Target, an ANTAR domain-containing protein from Alphaproteobacteria: MTRMVTEKALELLTQSVSDIVGSETQIADALLCAVHSGKQTDMAWARMSFDQLESGVRRKVHGRALALAESNTVH

Starting nanobody: QLQLVESGGGLVQAGGSMRLSCAASRNIRSQRMGWHRQAPGKQRELVAKILFSTTDYADSVKGRFTISRDNTKNTVYLQMNSLKVEDTAVYYCAARPVQNSPPYWGQGTQVTVSS

Computed backbone of the complex, before any changes:
């Protein structure tokens, strides 16, 4: 997760978590905090929350992020 | 620091339509955005909210109002159709970075629906 994270990649991951897990969830808020603050401590918190997700859910999030990246090349 | 400016309000006949706009001073892509309204003598109530592709509406406006956004213009819209006199209120744009944070508010725009 954190190895290749750019500002754009973090936003796509955040949207993917919101879409797959839910917009009103702790993990969505943790990622939104990281997006808004840019602080390493918020990134660490978001990573801890993301790592607690079930592996099938993480795969769905990654698949959603890929789909969003493809569609975001066209405005 | 985030500034929100509403526009598009005014007087409209019942059954009519109106679109409100909320221009943001910064990128809104990852913001929880929403519209609230406050009628005379009543508490401010949520009308619609949006985060990414997820939208939600108050029961009183479902099927009549649509929230949307244009990230290239940093603008959120509220399309209001089939307007009723009871929709008369000051409408406020709100931005909330996270679910439980205090929102940033715009100054409001008056919508008046006449019978």
């Amino acid at each position: 997760m954190t190895r290749m994270v750019t500002e754009k990649a973090l936003e796509l991951l955040t949207q993917s978590v919101s879409d797959i897990v839910g917009s009103e969830t702790q993990i969505a808020d943790a990622l939104l905090c990281a997006v808004h603050s840019g602080k390493q401590t918020d990134m660490a918190w978001a990573r801890m929350s993301f790592d607690q997700l079930e592996s099938g859910v993480r795969r769905k999030v990654h698949g959603r992020a890929l789909a969003l990246a493809e569609s975001n090349t066209v405005h | 620091q985030l500034q929100l400016v509403e526009s598009g309000g005014g007087l409209v006949q019942a059954g009519g339509s109106m679109r409100l706009s909320c221009a943001a001073s910064r990128n809104i892509r990852s913001q929880r955005m929403g519209w609230h309204r406050q009628a005379p003598g009543k508490q401010r109530e949520l009308v619609a909210k949006i985060l990414f592709s997820t939208t939600d509406y108050a029961d009183s406006v479902k099927g009549r109002f649509t929230i949307s956004r244009d990230n290239t213009k940093n603008t959120v819209y509220l399309q209001m159709n089939s307007l009723k006199v009871e929709d008369t209120a000051v409408y406020y744009c709100a931005a909330r970075p996270v679910q439980n944070s205090p929102p940033y508010w715009g100054q409001g725009t008056q919508v008046t629906v006449s019978s």

The site on the target was mostly helical. One stretch supplied Glu11, Thr14, Gln15 and Ser18, another supplied Asp29, Leu32, Cys33, Val35 and His36, and the loop between them carried Ser23, Glu24 and Thr25. Residues are numbered sequentially along each chain, without an antibody numbering scheme.

The starting binder used all three of its CDR loops. In CDR1, Arg29 paired with the target's Glu11, Ser30 and Gln31 met His36, and Arg32 paired with Glu24 and Asp29. In CDR2, Lys49 also reached Glu24, while Leu51, Phe52 and Thr54 supplied packing. In CDR3, Pro97, Val98 and Gln99 lay along the target helix running from Asp29 to His36.

All structures and outcomes here were computed, so calling a candidate better or worse reflects a prediction and no measured affinity.

## Candidate 1: Val98 to Asn

Replacing Val98 with Asn in CDR3 was predicted to impair binding severely. Valine had rested against the target's Cys33, and with asparagine the binder could not be placed reliably. Asparagine is more polar and branches farther from the backbone, so either chemistry or shape could have been responsible. The starting design stayed in place.

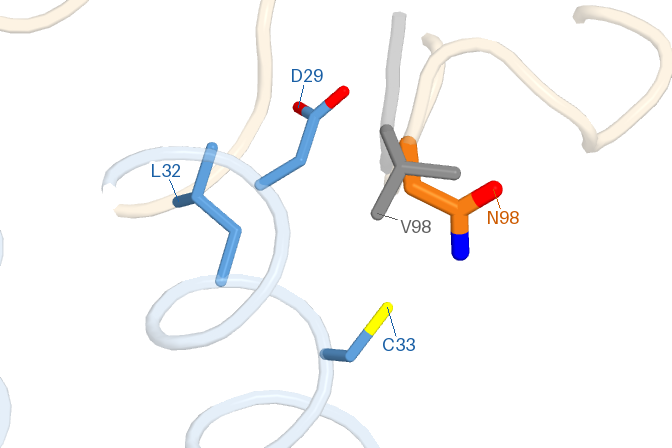
Val98 to Asn, overlaid on the earlier pose, with the old side chain in gray, the new one in orange and target Asp29, Leu32 and Cys33 in blue. These views use one predicted model apiece and draw its polar contacts as dashes; some don't hold up in repeat predictions, and the text doesn't count them.

## Candidate 2: Phe52 to Tyr

Predicted affinity was far lower after Phe52 to Tyr in CDR2. The phenyl ring had lain against the target's Thr14, Gln15, Ser18 and Leu32, whereas the variant had no dependable pose. Tyrosine adds only a hydroxyl, which suggests that the ring's tip lacked either room or a hydrogen-bond partner for it. Phe52 was kept.

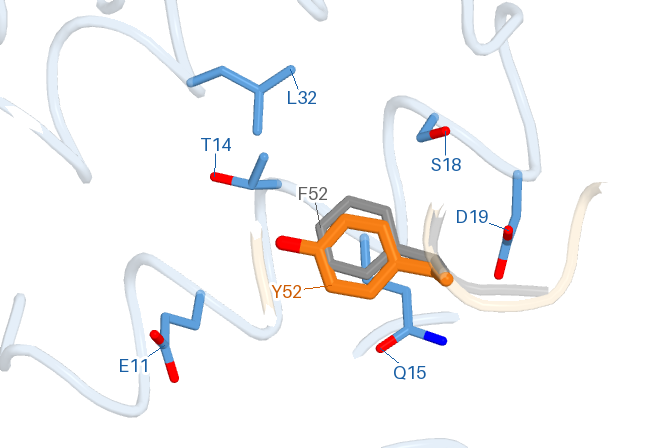
Phe52 to Tyr, overlaid on the earlier pose, near target Thr14, Gln15, Ser18 and Leu32.

## Candidate 3: Ser30 to Met

Ser30 to Met, in CDR1, was predicted to improve binding greatly. Serine had contributed a hydrogen bond from its backbone to the target's His36. Methionine preserved that bond and also settled against Glu11, Thr14 and Val35. Its long, flexible, nonpolar side chain probably covered surface on both helices that serine could not reach. This became the best design so far.

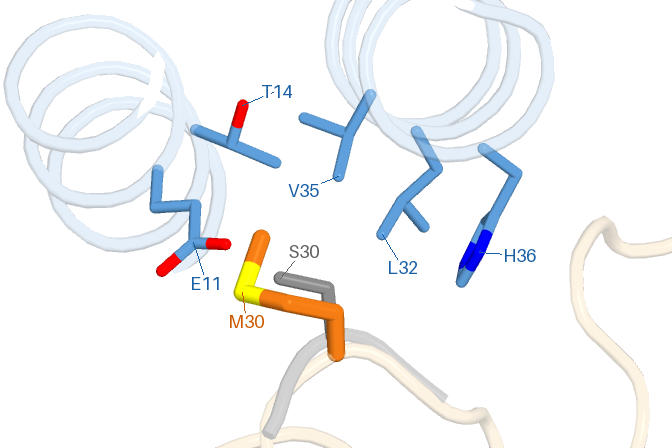
Ser30 to Met among target Glu11, Thr14, Leu32, Val35 and His36.

## Candidate 4: Phe52 to Tyr with Met30

Phe52 to Tyr, now made in the Met30 design, gave a much lower predicted affinity. In this background phenylalanine had touched the target's Thr14, Gln15 and Ser18, and tyrosine again left the binder's position uncertain. The added packing in CDR1 apparently did not compensate for the hydroxyl, and the replacement was dropped.

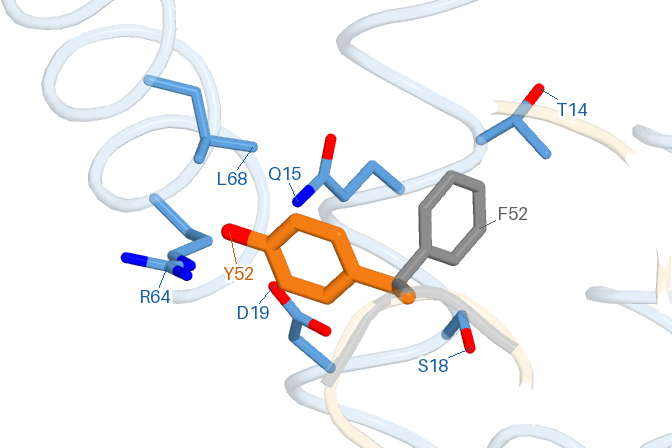
Phe52 to Tyr, overlaid on the earlier pose, with target residues including Thr14, Gln15, Ser18 and Asp19.

## Candidate 5: Phe52 to Glu

Changing Phe52 to Glu was predicted to impair binding sharply, and was not carried forward. No trustworthy complex emerged. Glutamate offers no broad ring face to the target's Thr14, Gln15 and Ser18, and its charge is costly to bury, so it probably suited this already acidic site poorly.

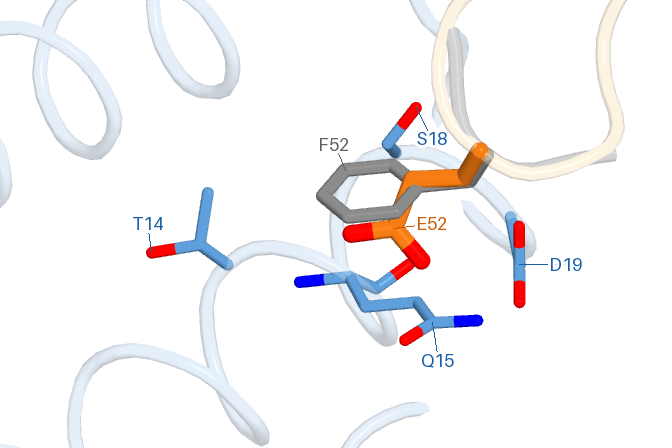
Phe52 to Glu, overlaid on the earlier pose, beside target Thr14, Gln15, Ser18 and Asp19.

## Candidate 6: Arg32 to Asp

With Arg32 to Asp in CDR1, predicted affinity fell far below that of the best design so far. Arginine had formed salt bridges with the target's Glu24 and Asp29, hydrogen-bonded to the backbone of Ser23 and leaned on Leu32. The variant could not be positioned with confidence. A short, negative side chain would be expected to lose those links and repel the target's carboxylates. Arg32 stayed.

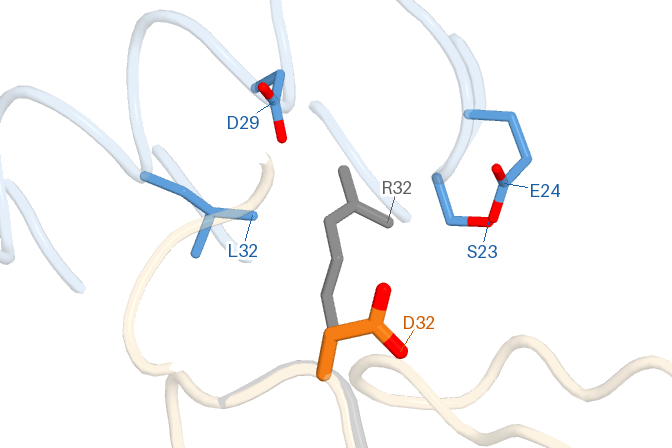
Binder Arg32 to Asp, overlaid on the earlier pose, facing target Ser23, Glu24, Asp29 and Leu32.

## Candidate 7: Lys49 to Gln

The CDR2 replacement Lys49 to Gln was predicted to impair binding heavily. Lysine had made a salt bridge with the target's Glu24, which the shorter, neutral glutamine only grazed. Although the binder's Arg32 had also paired with Glu24, the result suggests that the lysine's charge and reach were not redundant. Lys49 was retained.

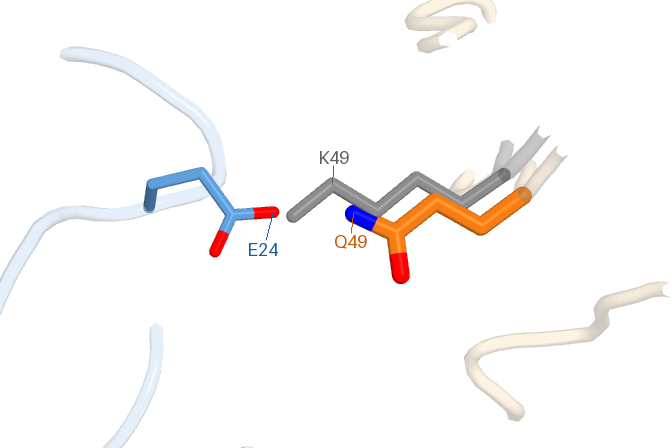
Lys49 to Gln next to target Glu24.

## Candidate 8: Arg32 to His

Arg32 to His left predicted affinity far lower, and the candidate was set aside. Arginine's links to the target's Ser23, Glu24, Asp29 and Leu32 gave way to an unreliable pose. Histidine can hydrogen-bond, but it is shorter and mostly uncharged at neutral pH. Taken with the aspartate result, this implies that avoiding repulsion was insufficient, and that the position needed length, positive charge or both.

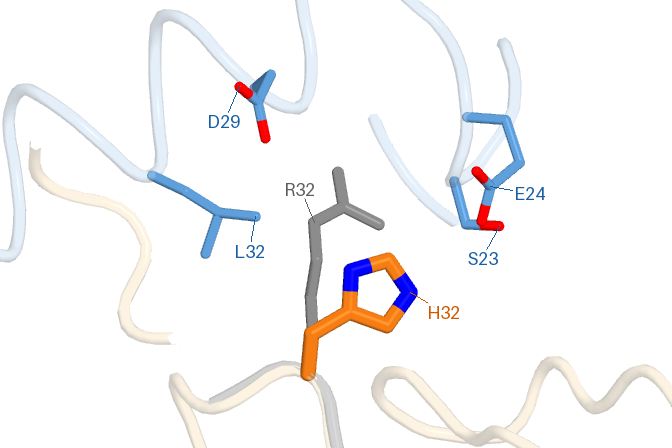
Binder Arg32 to His, overlaid on the earlier pose, with target Ser23, Glu24, Asp29 and Leu32.

## Candidate 9: Gln99 to Arg

Predicted affinity was higher with Gln99 to Arg in CDR3. Glutamine had hydrogen-bonded to the target's Glu24 and, through its own backbone, to Asp29. Arginine kept the bond to Asp29 and added a salt bridge with it, hydrogen-bonded to the backbone of Glu24, and lay along Glu24, Thr25 and Asp29.

Elsewhere, a backbone hydrogen bond between the binder's Pro97 and the target's His36 was lost. The added charge pairing and packing at the acidic patch presumably outweighed it. Arg99 joined Met30 in the best design so far.

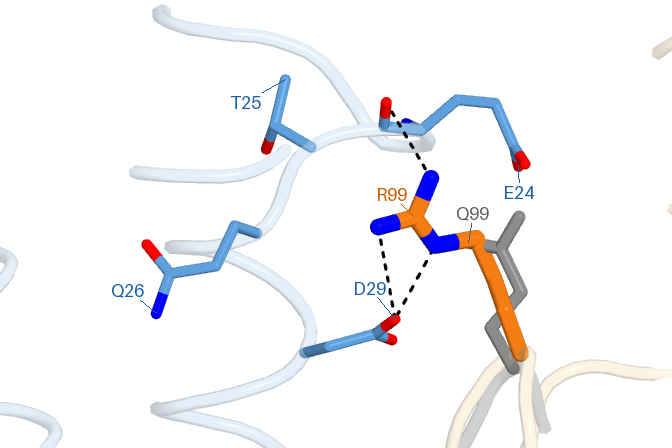
Gln99 to Arg beside target Glu24, Thr25, Gln26 and Asp29.

## Candidate 10: Arg99 to Asn

Arg99 to Asn was predicted to impair binding greatly. Asparagine gave up arginine's contacts with the target's Glu24, Thr25 and Asp29 and touched Cys33 instead. The effects spread: the binder's Gln31 and Pro97 no longer rested on the target's His36, nor Val98 on Asp29. A new salt bridge from the binder's Arg96 to Glu24 apparently could not offset these losses, so Arg99 remained.

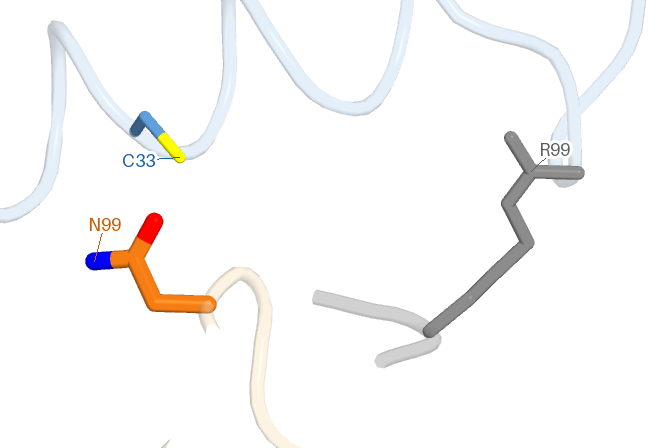
Arg99 to Asn near target Cys33, with the old binder overlaid on the new pose.

## Candidate 11: Arg99 to Tyr

A much lower predicted affinity followed Arg99 to Tyr. Tyrosine held on to the backbone hydrogen bond and packing with the target's Asp29, but lost the salt bridge and the contacts with Glu24 and Thr25. The binder's Arg32 also lost its salt bridge to Glu24, and Val98 its contact with Asp29. Bulk thus seemed a poor substitute for a flexible, positively charged side chain, and arginine was kept.

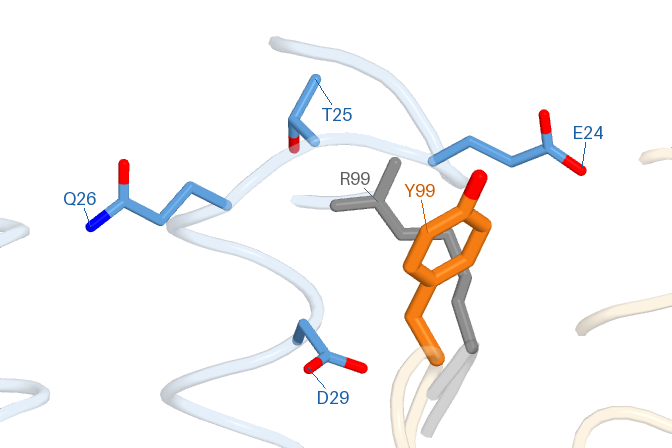
Arg99 to Tyr with target Glu24, Thr25, Gln26 and Asp29.

## Candidate 12: Val98 to Thr

Val98 to Thr left predicted affinity essentially unchanged. Both side chains sat against the target's Asp29, Leu32 and Cys33. Threonine has nearly the same branched shape as valine, with a hydroxyl in place of a methyl. Shape may therefore have mattered more here than strict hydrophobicity, which would fit the asparagine result, although that came from an earlier background. With no gain, Val98 stayed.

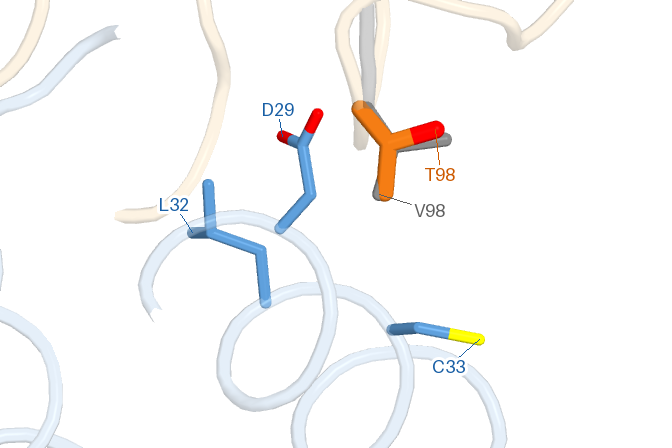
Val98 to Thr against target Asp29, Leu32 and Cys33.

## Candidate 13: Phe52 to Val

Phe52 to Val was predicted to impair binding severely and was discarded. The variant yielded no convincing placement on the target. Valine is nonpolar but probably too short to span the target's Thr14, Gln15 and Ser18 as the ring had, suggesting that hydrophobicity alone was not enough.

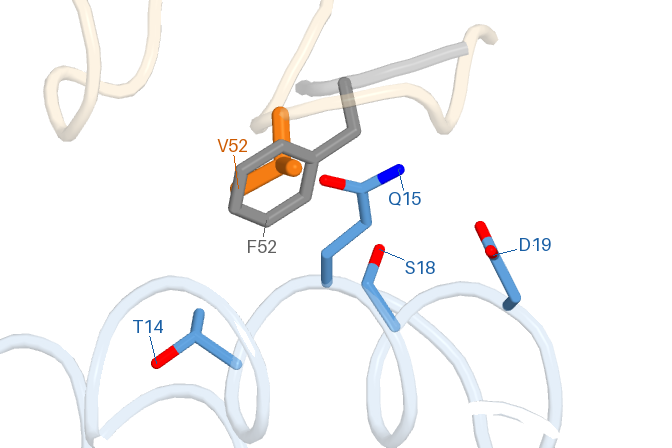
Phe52 to Val near target Thr14, Gln15, Ser18 and Asp19.

## Candidate 14: Gln31 to Tyr

In CDR1, Gln31 to Tyr was predicted to improve binding. Both residues lay against the target's His36, but an aromatic ring may offer histidine a broader, more rigid face than glutamine does. The binder's Leu51 also regained contact with the target's Leu32, so part of the benefit may have been indirect. Tyr31 was carried forward with Met30 and Arg99.

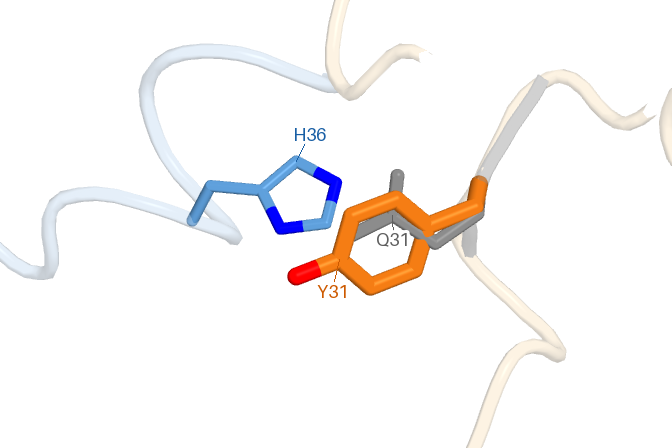
Gln31 to Tyr beside target His36.

## Candidate 15: Phe52 to Asn

Predicted affinity was far lower with Phe52 to Asn. Where phenylalanine had covered the target's Thr14, Gln15 and Ser18, asparagine reached only Gln15. Along with the other replacements here, this pointed to a need for a large, flat side chain without a polar tip. The best design so far kept Phe52.

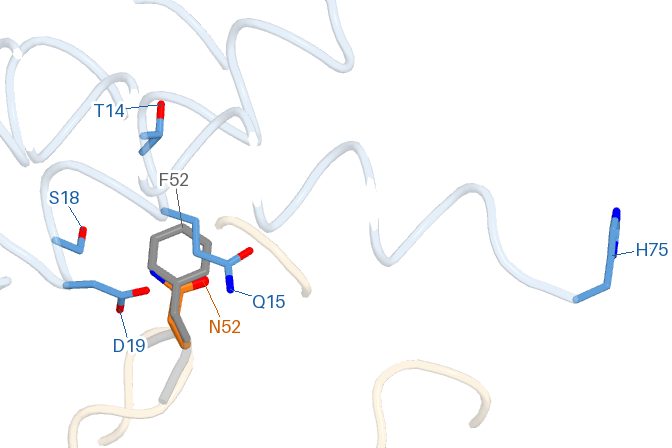
Phe52 to Asn with target Thr14, Gln15, Ser18, Asp19 and His75.

## Candidate 16: Ser53 to Asn

Ser53 to Asn, in CDR2, made no appreciable difference to predicted affinity. Serine had only brushed the target's Asp19, and asparagine was similarly marginal at Gln15 and Arg64. A close approach of like charges, between the binder's Arg29 and the target's Lys8, disappeared without a net benefit. The position seemed peripheral, and serine was retained.

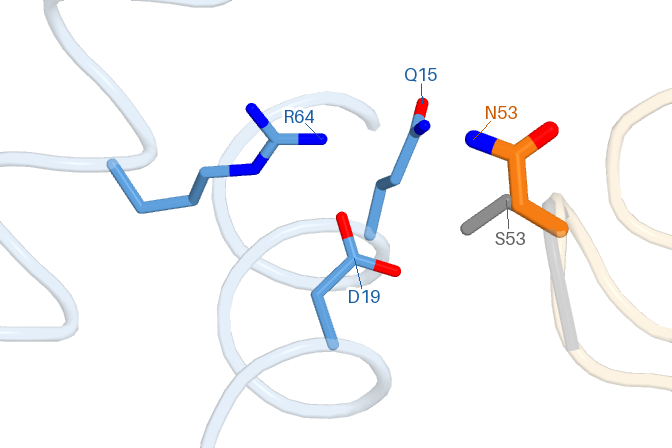
Ser53 to Asn near target Gln15, Asp19 and Arg64.

## Candidate 17: Thr54 to Ser

Predicted affinity stayed about level after Thr54 to Ser in CDR2. Threonine had rested against the target's Ser23, while serine, which lacks the methyl group, hydrogen-bonded to it. One modest interaction seems to have stood in for another, and the replacement was not adopted.

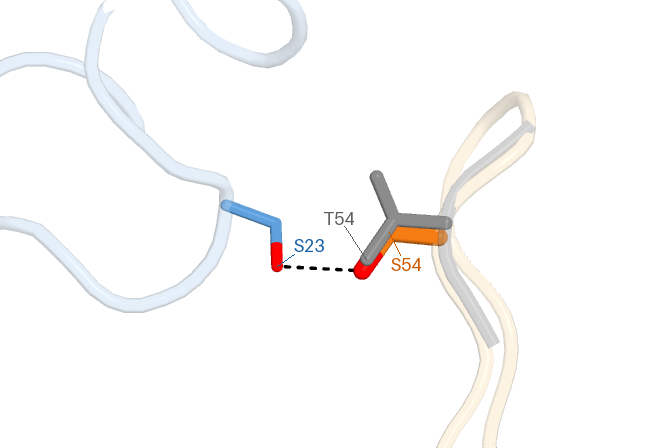
Thr54 to Ser next to target Ser23.

## The resulting design

The best design overall was candidate 14, which combined Ser30 to Met, Gln31 to Tyr and Gln99 to Arg. Its predicted affinity was far higher than that of the starting nanobody, and its interface was modelled with confidence.

Final sequence: QLQLVESGGGLVQAGGSMRLSCAASRNIRMYRMGWHRQAPGKQRELVAKILFSTTDYADSVKGRFTISRDNTKNTVYLQMNSLKVEDTAVYYCAARPVRNSPPYWGQGTQVTVSS

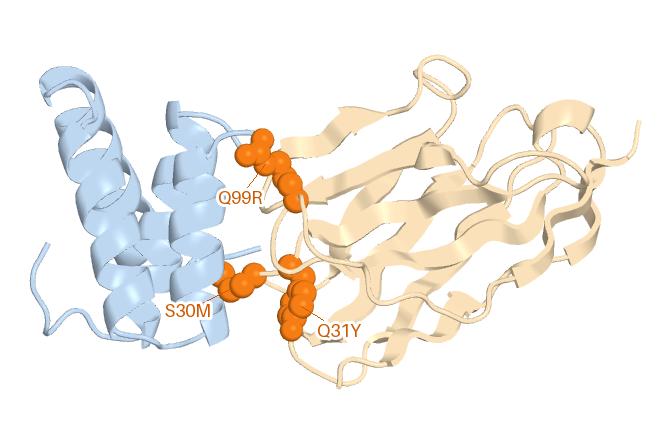
The whole final complex, with the target in pale blue, the binder in pale orange and the side chains that differ from the start as orange spheres.

## What this target wants from a binder

The predictions favored long, positively charged side chains facing the target's Glu24 and Asp29, supplied by the binder's Arg32, Lys49 and Arg99. Every neutral or acidic replacement of these residues carried a large predicted cost. The binder's Arg29 also paired with the target's Glu11, but was never varied.

On the helices, the predictions favored packing with the appropriate shape: phenylalanine at binder position 52 against the target's Thr14, Gln15 and Ser18, a long nonpolar residue such as methionine at 30 reaching Thr14 and Val35, and tyrosine at 31 against His36. Binder position 98 accepted the compact, branched valine or threonine, and positions 53 and 54 tolerated the small polar alternatives tried.

The changes to avoid, on these predictions, were removing positive charge opposite the acidic patch, placing asparagine at binder position 98, and making Phe52 smaller, charged or more polar, even by a single hydroxyl.